# Designing a minibinder against CheX

The target, chemotaxis protein CheX from Clostridia: MKAEYVNPFYQATINVFKLMLDIDVMRDTSKALQQMLGKQEVGVIIEVEGDLSGYILYRFPDTMILEMVKIMSGLEFDQVDSFVTSALAEVSNIISGNAVSSLFNQNYRCNIKPPRIVLEDSKPICLECPPGEPVLRLPLQTPIGKLEIDMALKETSQRVQ

The starting 90-residue binder: GPGKLTWEEANALTNDVFKQLMEIDELIEKGGDSEEIAKKIKKAAKKVGKAAERAADQNDLALWVKILILAIQVEKLAVKKLKKELAKQQ

The site on CheX combines a hydrophobic helical patch (Val16, Leu19, Met20, Ile94), a helix face running from Ser82 past Glu90 to Asn93, and a proline-rich stretch from Ile112 to Pro115. The binder's first helix lays Trp7 on that stretch and Phe18 on the patch, while its third helix sets Leu61, Val65, Leu68 and Ile69 along the helix face.

All structures and binding outcomes here are computed predictions, and none has been measured. Mutations are always in the binder, and each mutant is compared with the baseline, the best design so far.

## The hydrophobic patch and the periphery

The first mutant changes threonine 14 to phenylalanine, asparagine 15 to glycine and glutamine 73 to phenylalanine, and is predicted to weaken binding greatly. Phe14 still meets target Ile94, and Phe73 reaches target Leu19 as well as Met20, but binder Lys76 loses its hydrogen bond to the target Leu19 backbone. Glycine may also loosen the first helix.

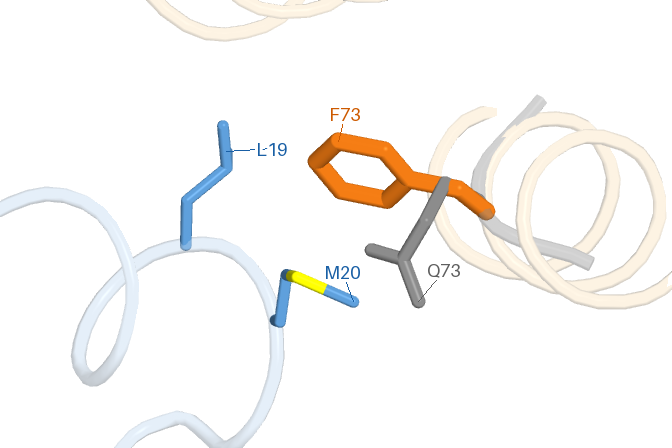
Glutamine 73 to phenylalanine beside target Leu19 and Met20, with the old side chain gray, the new one orange and target residues blue. In every panel, a dashed line is a polar contact in that particular model; the text counts only contacts that most of the models share.

With asparagine 11 to histidine, phenylalanine 18 to lysine and alanine 62 to glutamate, computed binding goes down sharply. No reliable pose emerges. In the baseline, Asn11 hydrogen-bonds to target Asn93 and Phe18 covers the hydrophobic patch, where burying a charge is probably costly.

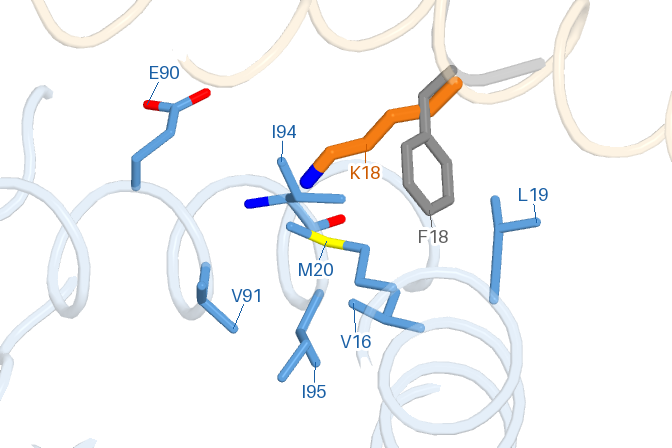
Phenylalanine 18 to lysine, laid onto the earlier pose, among target Val16, Leu19, Met20 and Ile94.

Changing lysine 30 to alanine, aspartate 57 to lysine and alanine 62 to proline is predicted to improve binding, and this mutant becomes the baseline. Pro62 gains a glancing contact with target Ser86, while the other two positions have no lasting contact before or after. The contacts do not explain the gain.

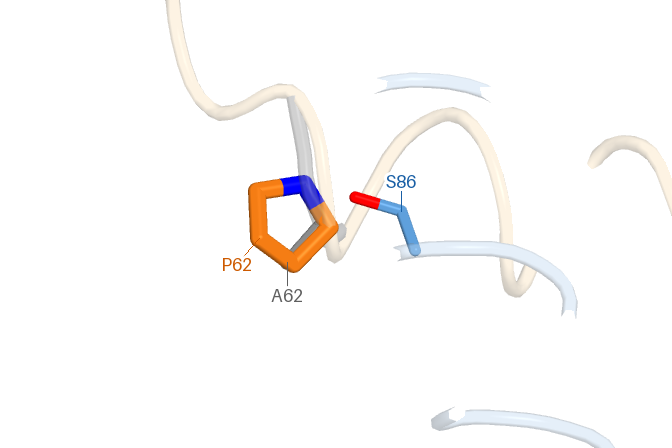
Alanine 62 to proline beside target Ser86.

## The proline-rich stretch and the helix face

The calculation strongly disfavors tryptophan 7 to isoleucine with asparagine 11 to histidine and methionine 22 to leucine. The binder cannot be placed with confidence. Isoleucine probably cannot replace the broad ring that spans target Ile112 to Pro115, and histidine may not preserve the bond to target Asn93.

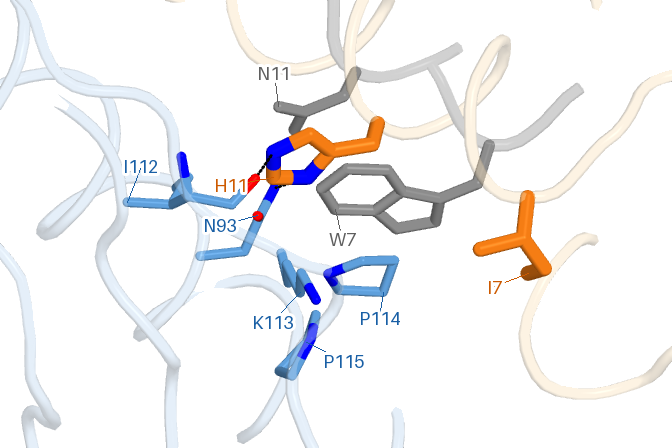
Tryptophan 7 to isoleucine and asparagine 11 to histidine, with target Asn93 and Ile112 to Pro115.

Aspartate 25 to leucine, valine 65 to tyrosine and leucine 68 to valine are together predicted to impair binding. Leu25 adds contact with target Lys18, but Tyr65 trades target Ala87 for Ser82, which binder Leu61 no longer touches. The shorter Val68 misses target Phe83. Poorer fit along the helix face may outweigh the added packing elsewhere.

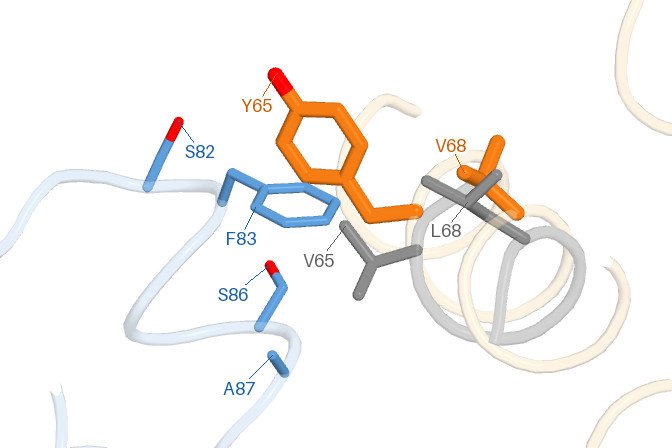
Valine 65 to tyrosine and leucine 68 to valine against target Ser82, Phe83, Ser86 and Ala87.

With threonine 14 to serine, lysine 66 to alanine and isoleucine 72 to leucine, computed binding goes up, and all three carry forward. Position 14 exchanges packing on target Ile94 for a hydrogen bond to target Glu90. Ala66 still touches that glutamate but gives up the salt bridge. Leu72 keeps a contact with target Ser73, and binder Lys19 gains a hydrogen bond to target Ser101. A short hydroxyl may be a cheaper partner for the glutamate than a flexible lysine.

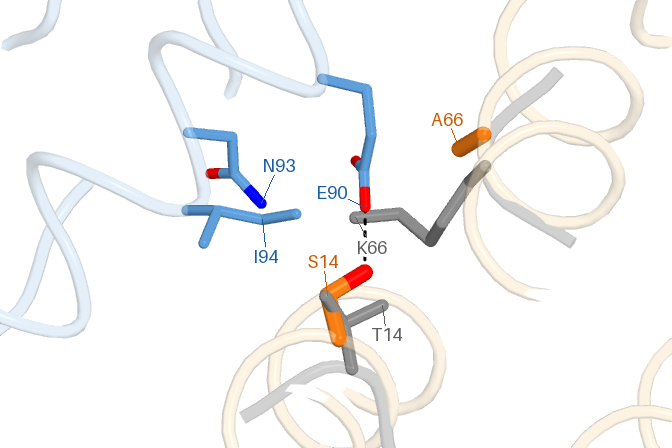
Threonine 14 to serine and lysine 66 to alanine around target Glu90, Asn93 and Ile94.

The next mutant, tryptophan 7 to tyrosine, valine 65 to isoleucine and alanine 66 back to lysine, is predicted to destabilize the complex severely. The salt bridge to target Glu90 returns and Ile65 keeps valine's partners, but Tyr7 leaves the proline-rich stretch, and binder Asn11 and Lys19 lose their hydrogen bonds. The restored charge pair apparently cannot compensate.

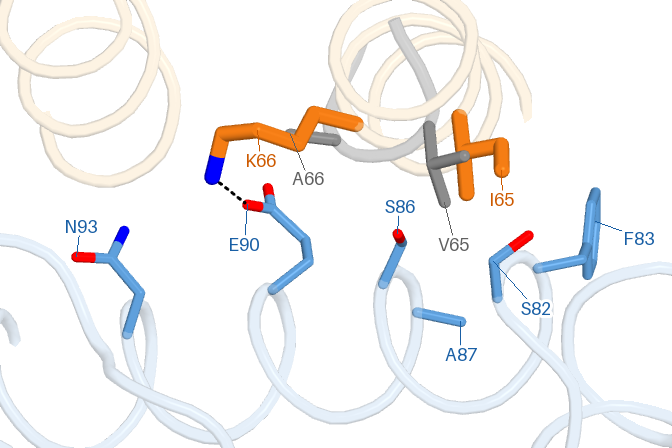
Valine 65 to isoleucine and alanine 66 to lysine, with target Phe83, Ser86, Ala87 and Glu90.

Combining tryptophan 7 to glutamate, leucine 61 to serine and proline 62 to asparagine is heavily disfavored by the calculation. Of tryptophan's partners, Glu7 retains only target Pro114, and Ser61 loses target Ser82. Asn62 forms a hydrogen bond to target Ser86, seemingly a poor return for the lost nonpolar surface.

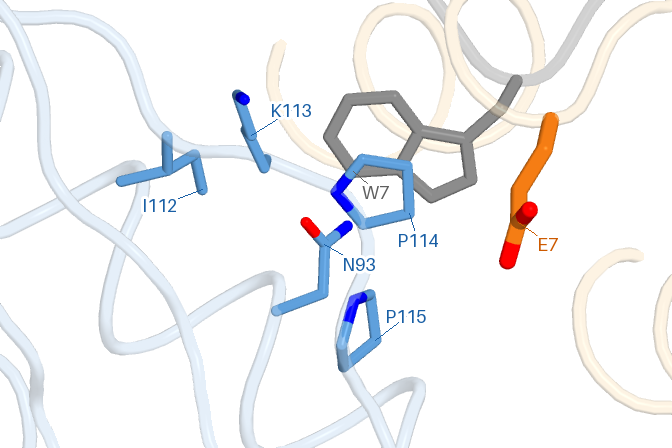
Tryptophan 7 to glutamate beside target Ile112 to Pro115.

## The Leu19 edge and the middle of the site

Lysine 19 to histidine, leucine 61 to asparagine and lysine 76 to tryptophan are predicted to weaken binding greatly. The resulting pose is uncertain. In the baseline, Lys76 donates hydrogen bonds to the backbone of target Leu19 and Met20, which a rigid indole is unlikely to reproduce. The contacts with target Ser101 and Ser82 are also at risk.

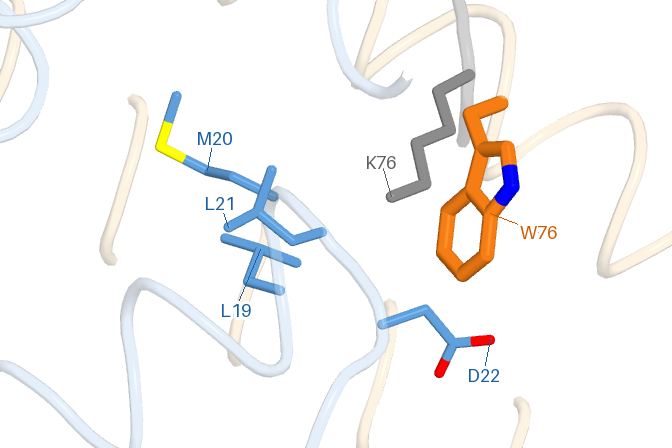
Lysine 76 to tryptophan near target Leu19 to Asp22.

After serine 14 to asparagine, proline 62 to leucine and valine 65 to threonine, computed binding drops steeply. Asn14 still bonds to target Glu90, Leu62 rests on target Ser86, and Thr65 keeps valine's partners. However, binder Trp7 loses target Ile112, and binder Asn11 and Lys19 lose their hydrogen bonds. Extra bulk at 14 may nudge the first helix, and a hydroxyl may suit target Phe83 poorly.

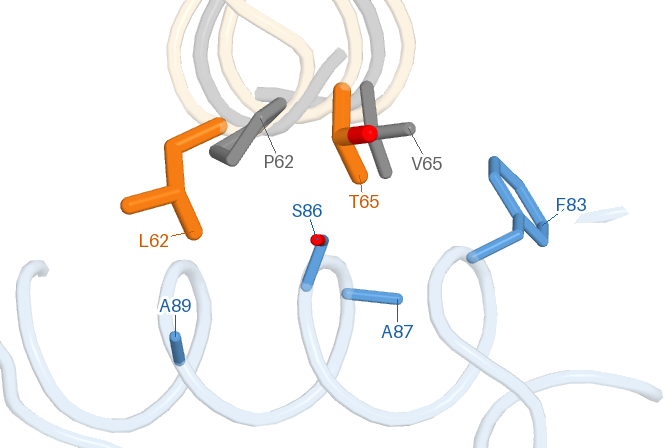
Valine 65 to threonine and proline 62 to leucine, with target Phe83, Ser86, Ala87 and Ala89.

Alanine 55 to valine, tryptophan 64 to phenylalanine and isoleucine 69 to valine are predicted to strengthen binding, giving a new baseline. Positions 55 and 64 make no steady contact with CheX. Val69 stays on target Ala87 and Glu90 but releases target Met72. Binder Lys76 gains a salt bridge to target Asp22, while binder Lys19 loses its bond to target Ser101. The smaller valine may let the third helix settle, though changes within the binder could matter too.

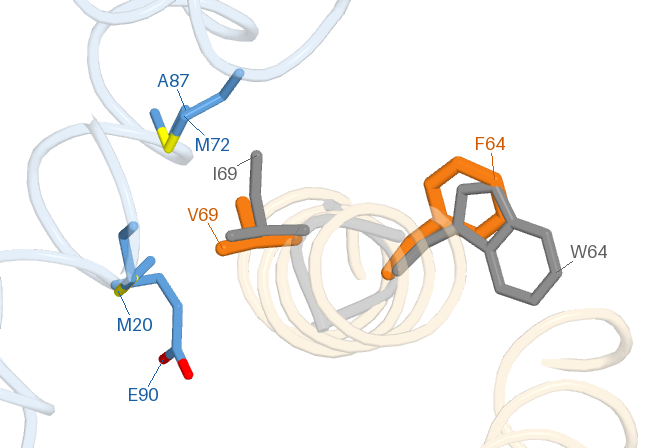
Isoleucine 69 to valine and tryptophan 64 to phenylalanine, with target Met20, Met72, Ala87 and Glu90.

## The first helix and the polar contacts

Mutating tryptophan 7 to phenylalanine, methionine 22 to serine and lysine 76 to asparagine is predicted to impair binding severely. There is no trustworthy pose to inspect. Each mutation shrinks a contacting side chain, which plausibly costs coverage of the proline-rich stretch, packing on target Asn15 and Leu19, and the salt bridge to target Asp22.

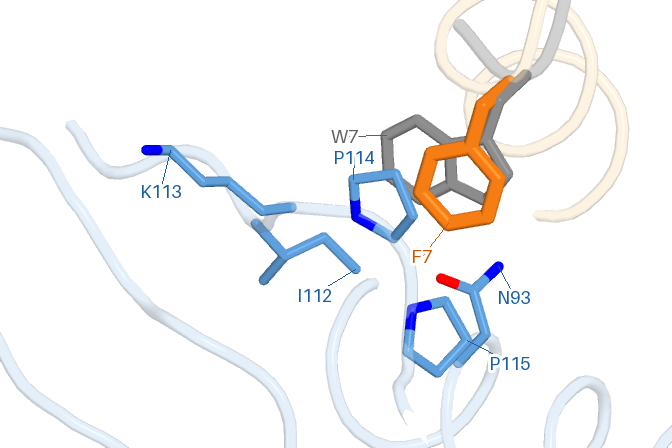
Tryptophan 7 to phenylalanine, laid onto the earlier pose, beside target Ile112 to Pro115.

For serine 14 to aspartate, methionine 22 to glutamine and glutamine 73 to leucine, computed binding falls far below the baseline. Asp14 hydrogen-bonds to target Asn93 but puts a negative charge near target Glu90, a likely repulsion. Gln22 only grazes methionine's former partners, while Leu73 stays on target Met20. Binder Trp7 also loses target Ile112 and Lys113.

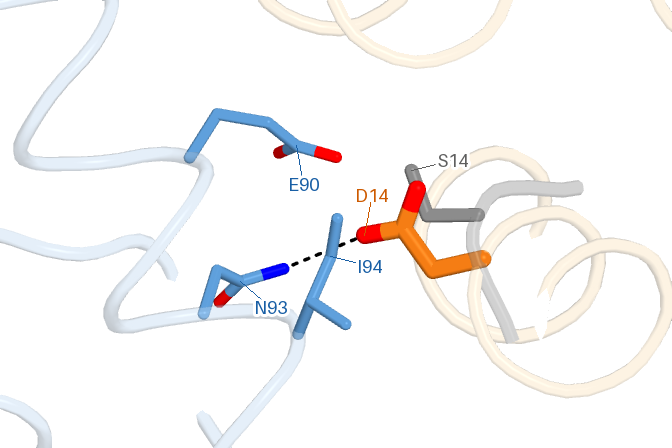
Serine 14 to aspartate beside target Glu90, Asn93 and Ile94.

A mutant with tryptophan 7 to tyrosine, leucine 21 to isoleucine and leucine 61 to glutamate is strongly disfavored by the calculation. The binder shifts, leaving Tyr7 on target Pro114 alone, and Ile21 loses a faint contact with target Leu19. Glu61 gains a hydrogen bond to target Ser82, but the smaller ring again appears to be a poor anchor.

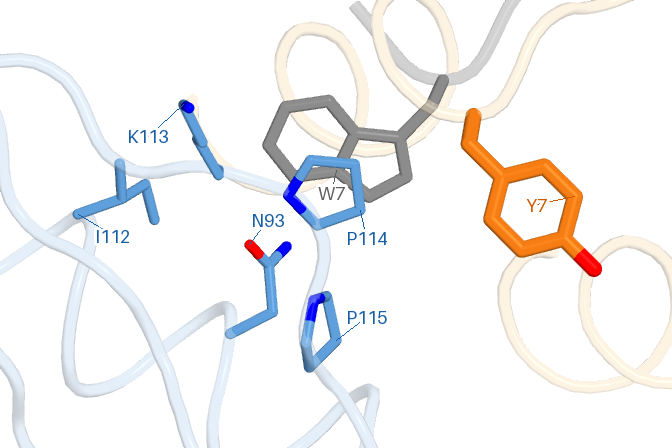
Tryptophan 7 to tyrosine, with target Asn93 and Ile112 to Pro115.

Serine 14 to phenylalanine, asparagine 15 to glutamate and lysine 76 to histidine are predicted to destabilize the complex greatly. The binder docks differently, with Phe14 on target Met1, Lys2, Ala3 and Val6, Glu15 brushing the same terminus, and His76 on target Arg137. The lost polar links to target Glu90, Leu19 and Asp22 probably help define the baseline pose.

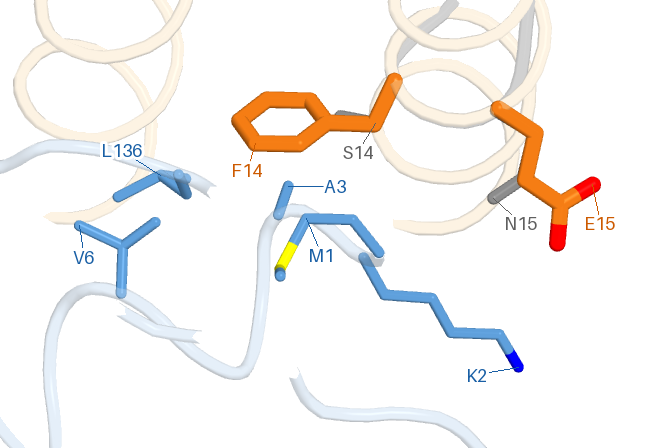
Serine 14 to phenylalanine and asparagine 15 to glutamate, with the old binder laid onto the new pose, near target Met1, Lys2, Ala3 and Val6.

With asparagine 11 to methionine, glutamine 73 to isoleucine and lysine 76 to asparagine, computed binding goes down. Met11 gives up the hydrogen bond to target Asn93 and lies against target Ile112, which binder Trp7 loses. Ile73 adds target Leu19, but Asn76 merely brushes target Met20, without lysine's hydrogen bond or salt bridge. Nonpolar contact seems not to replace these directional interactions.

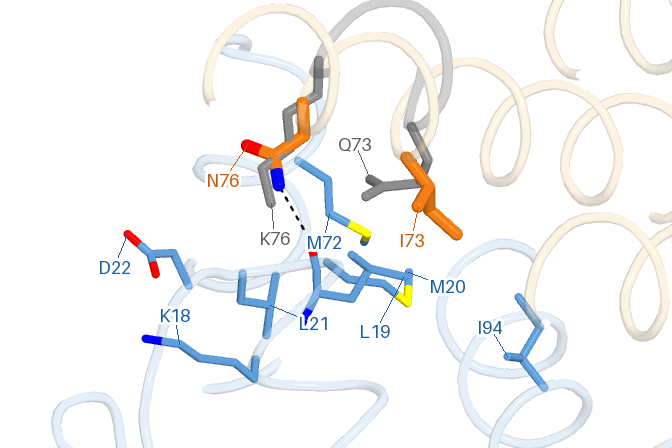
Lysine 76 to asparagine and glutamine 73 to isoleucine, near target Leu19, Met20 and Asp22.

## The whole interface

The best design overall comes from the mutant with Val55, Phe64 and Val69, and inherits Ser14, Ala30, Lys57, Pro62, Ala66 and Leu72. It is predicted to bind far better than the start, with a confidently modelled interface.

Its sequence: GPGKLTWEEANALSNDVFKQLMEIDELIEAGGDSEEIAKKIKKAAKKVGKAAERVAKQNDLPLFVAILVLALQVEKLAVKKLKKELAKQQ

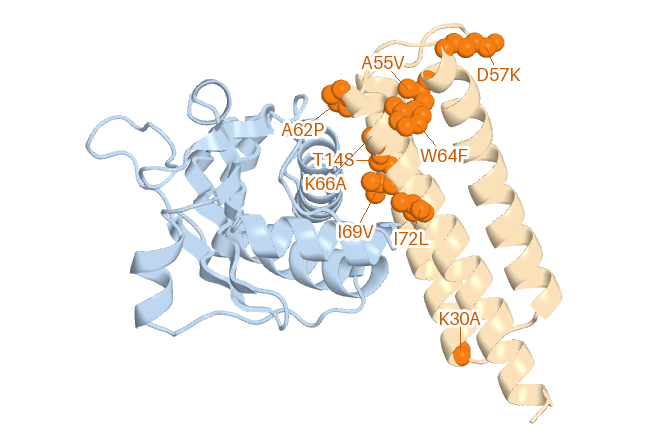
The final complex, with CheX pale blue, the binder pale orange and side chains that differ from the start as orange spheres.

Because mutations come in groups, the preferences of single positions are inferences. On the binder's first helix, the predictions favor tryptophan at 7 across the proline-rich stretch, asparagine at 11 bonding to target Asn93, a small neutral hydrogen-bond donor at 14 for target Glu90, and nonpolar Phe18 and Met22 at the hydrophobic patch. On the third helix, they favor leucines at 61, 68 and 72, compact nonpolar side chains at 65, 66 and 69, glutamine at 73, and a long, positive lysine at 76 reaching the target Leu19 backbone and Asp22.

The predictions argue against smaller side chains at binder position 7, even aromatic ones, bulk or negative charge at 14, charge at 18, polar residues at 61, and replacing Val65 or Lys76. New contacts are not expected to pay off when they cost the tryptophan's packing or the polar links of binder Asn11 and Lys76.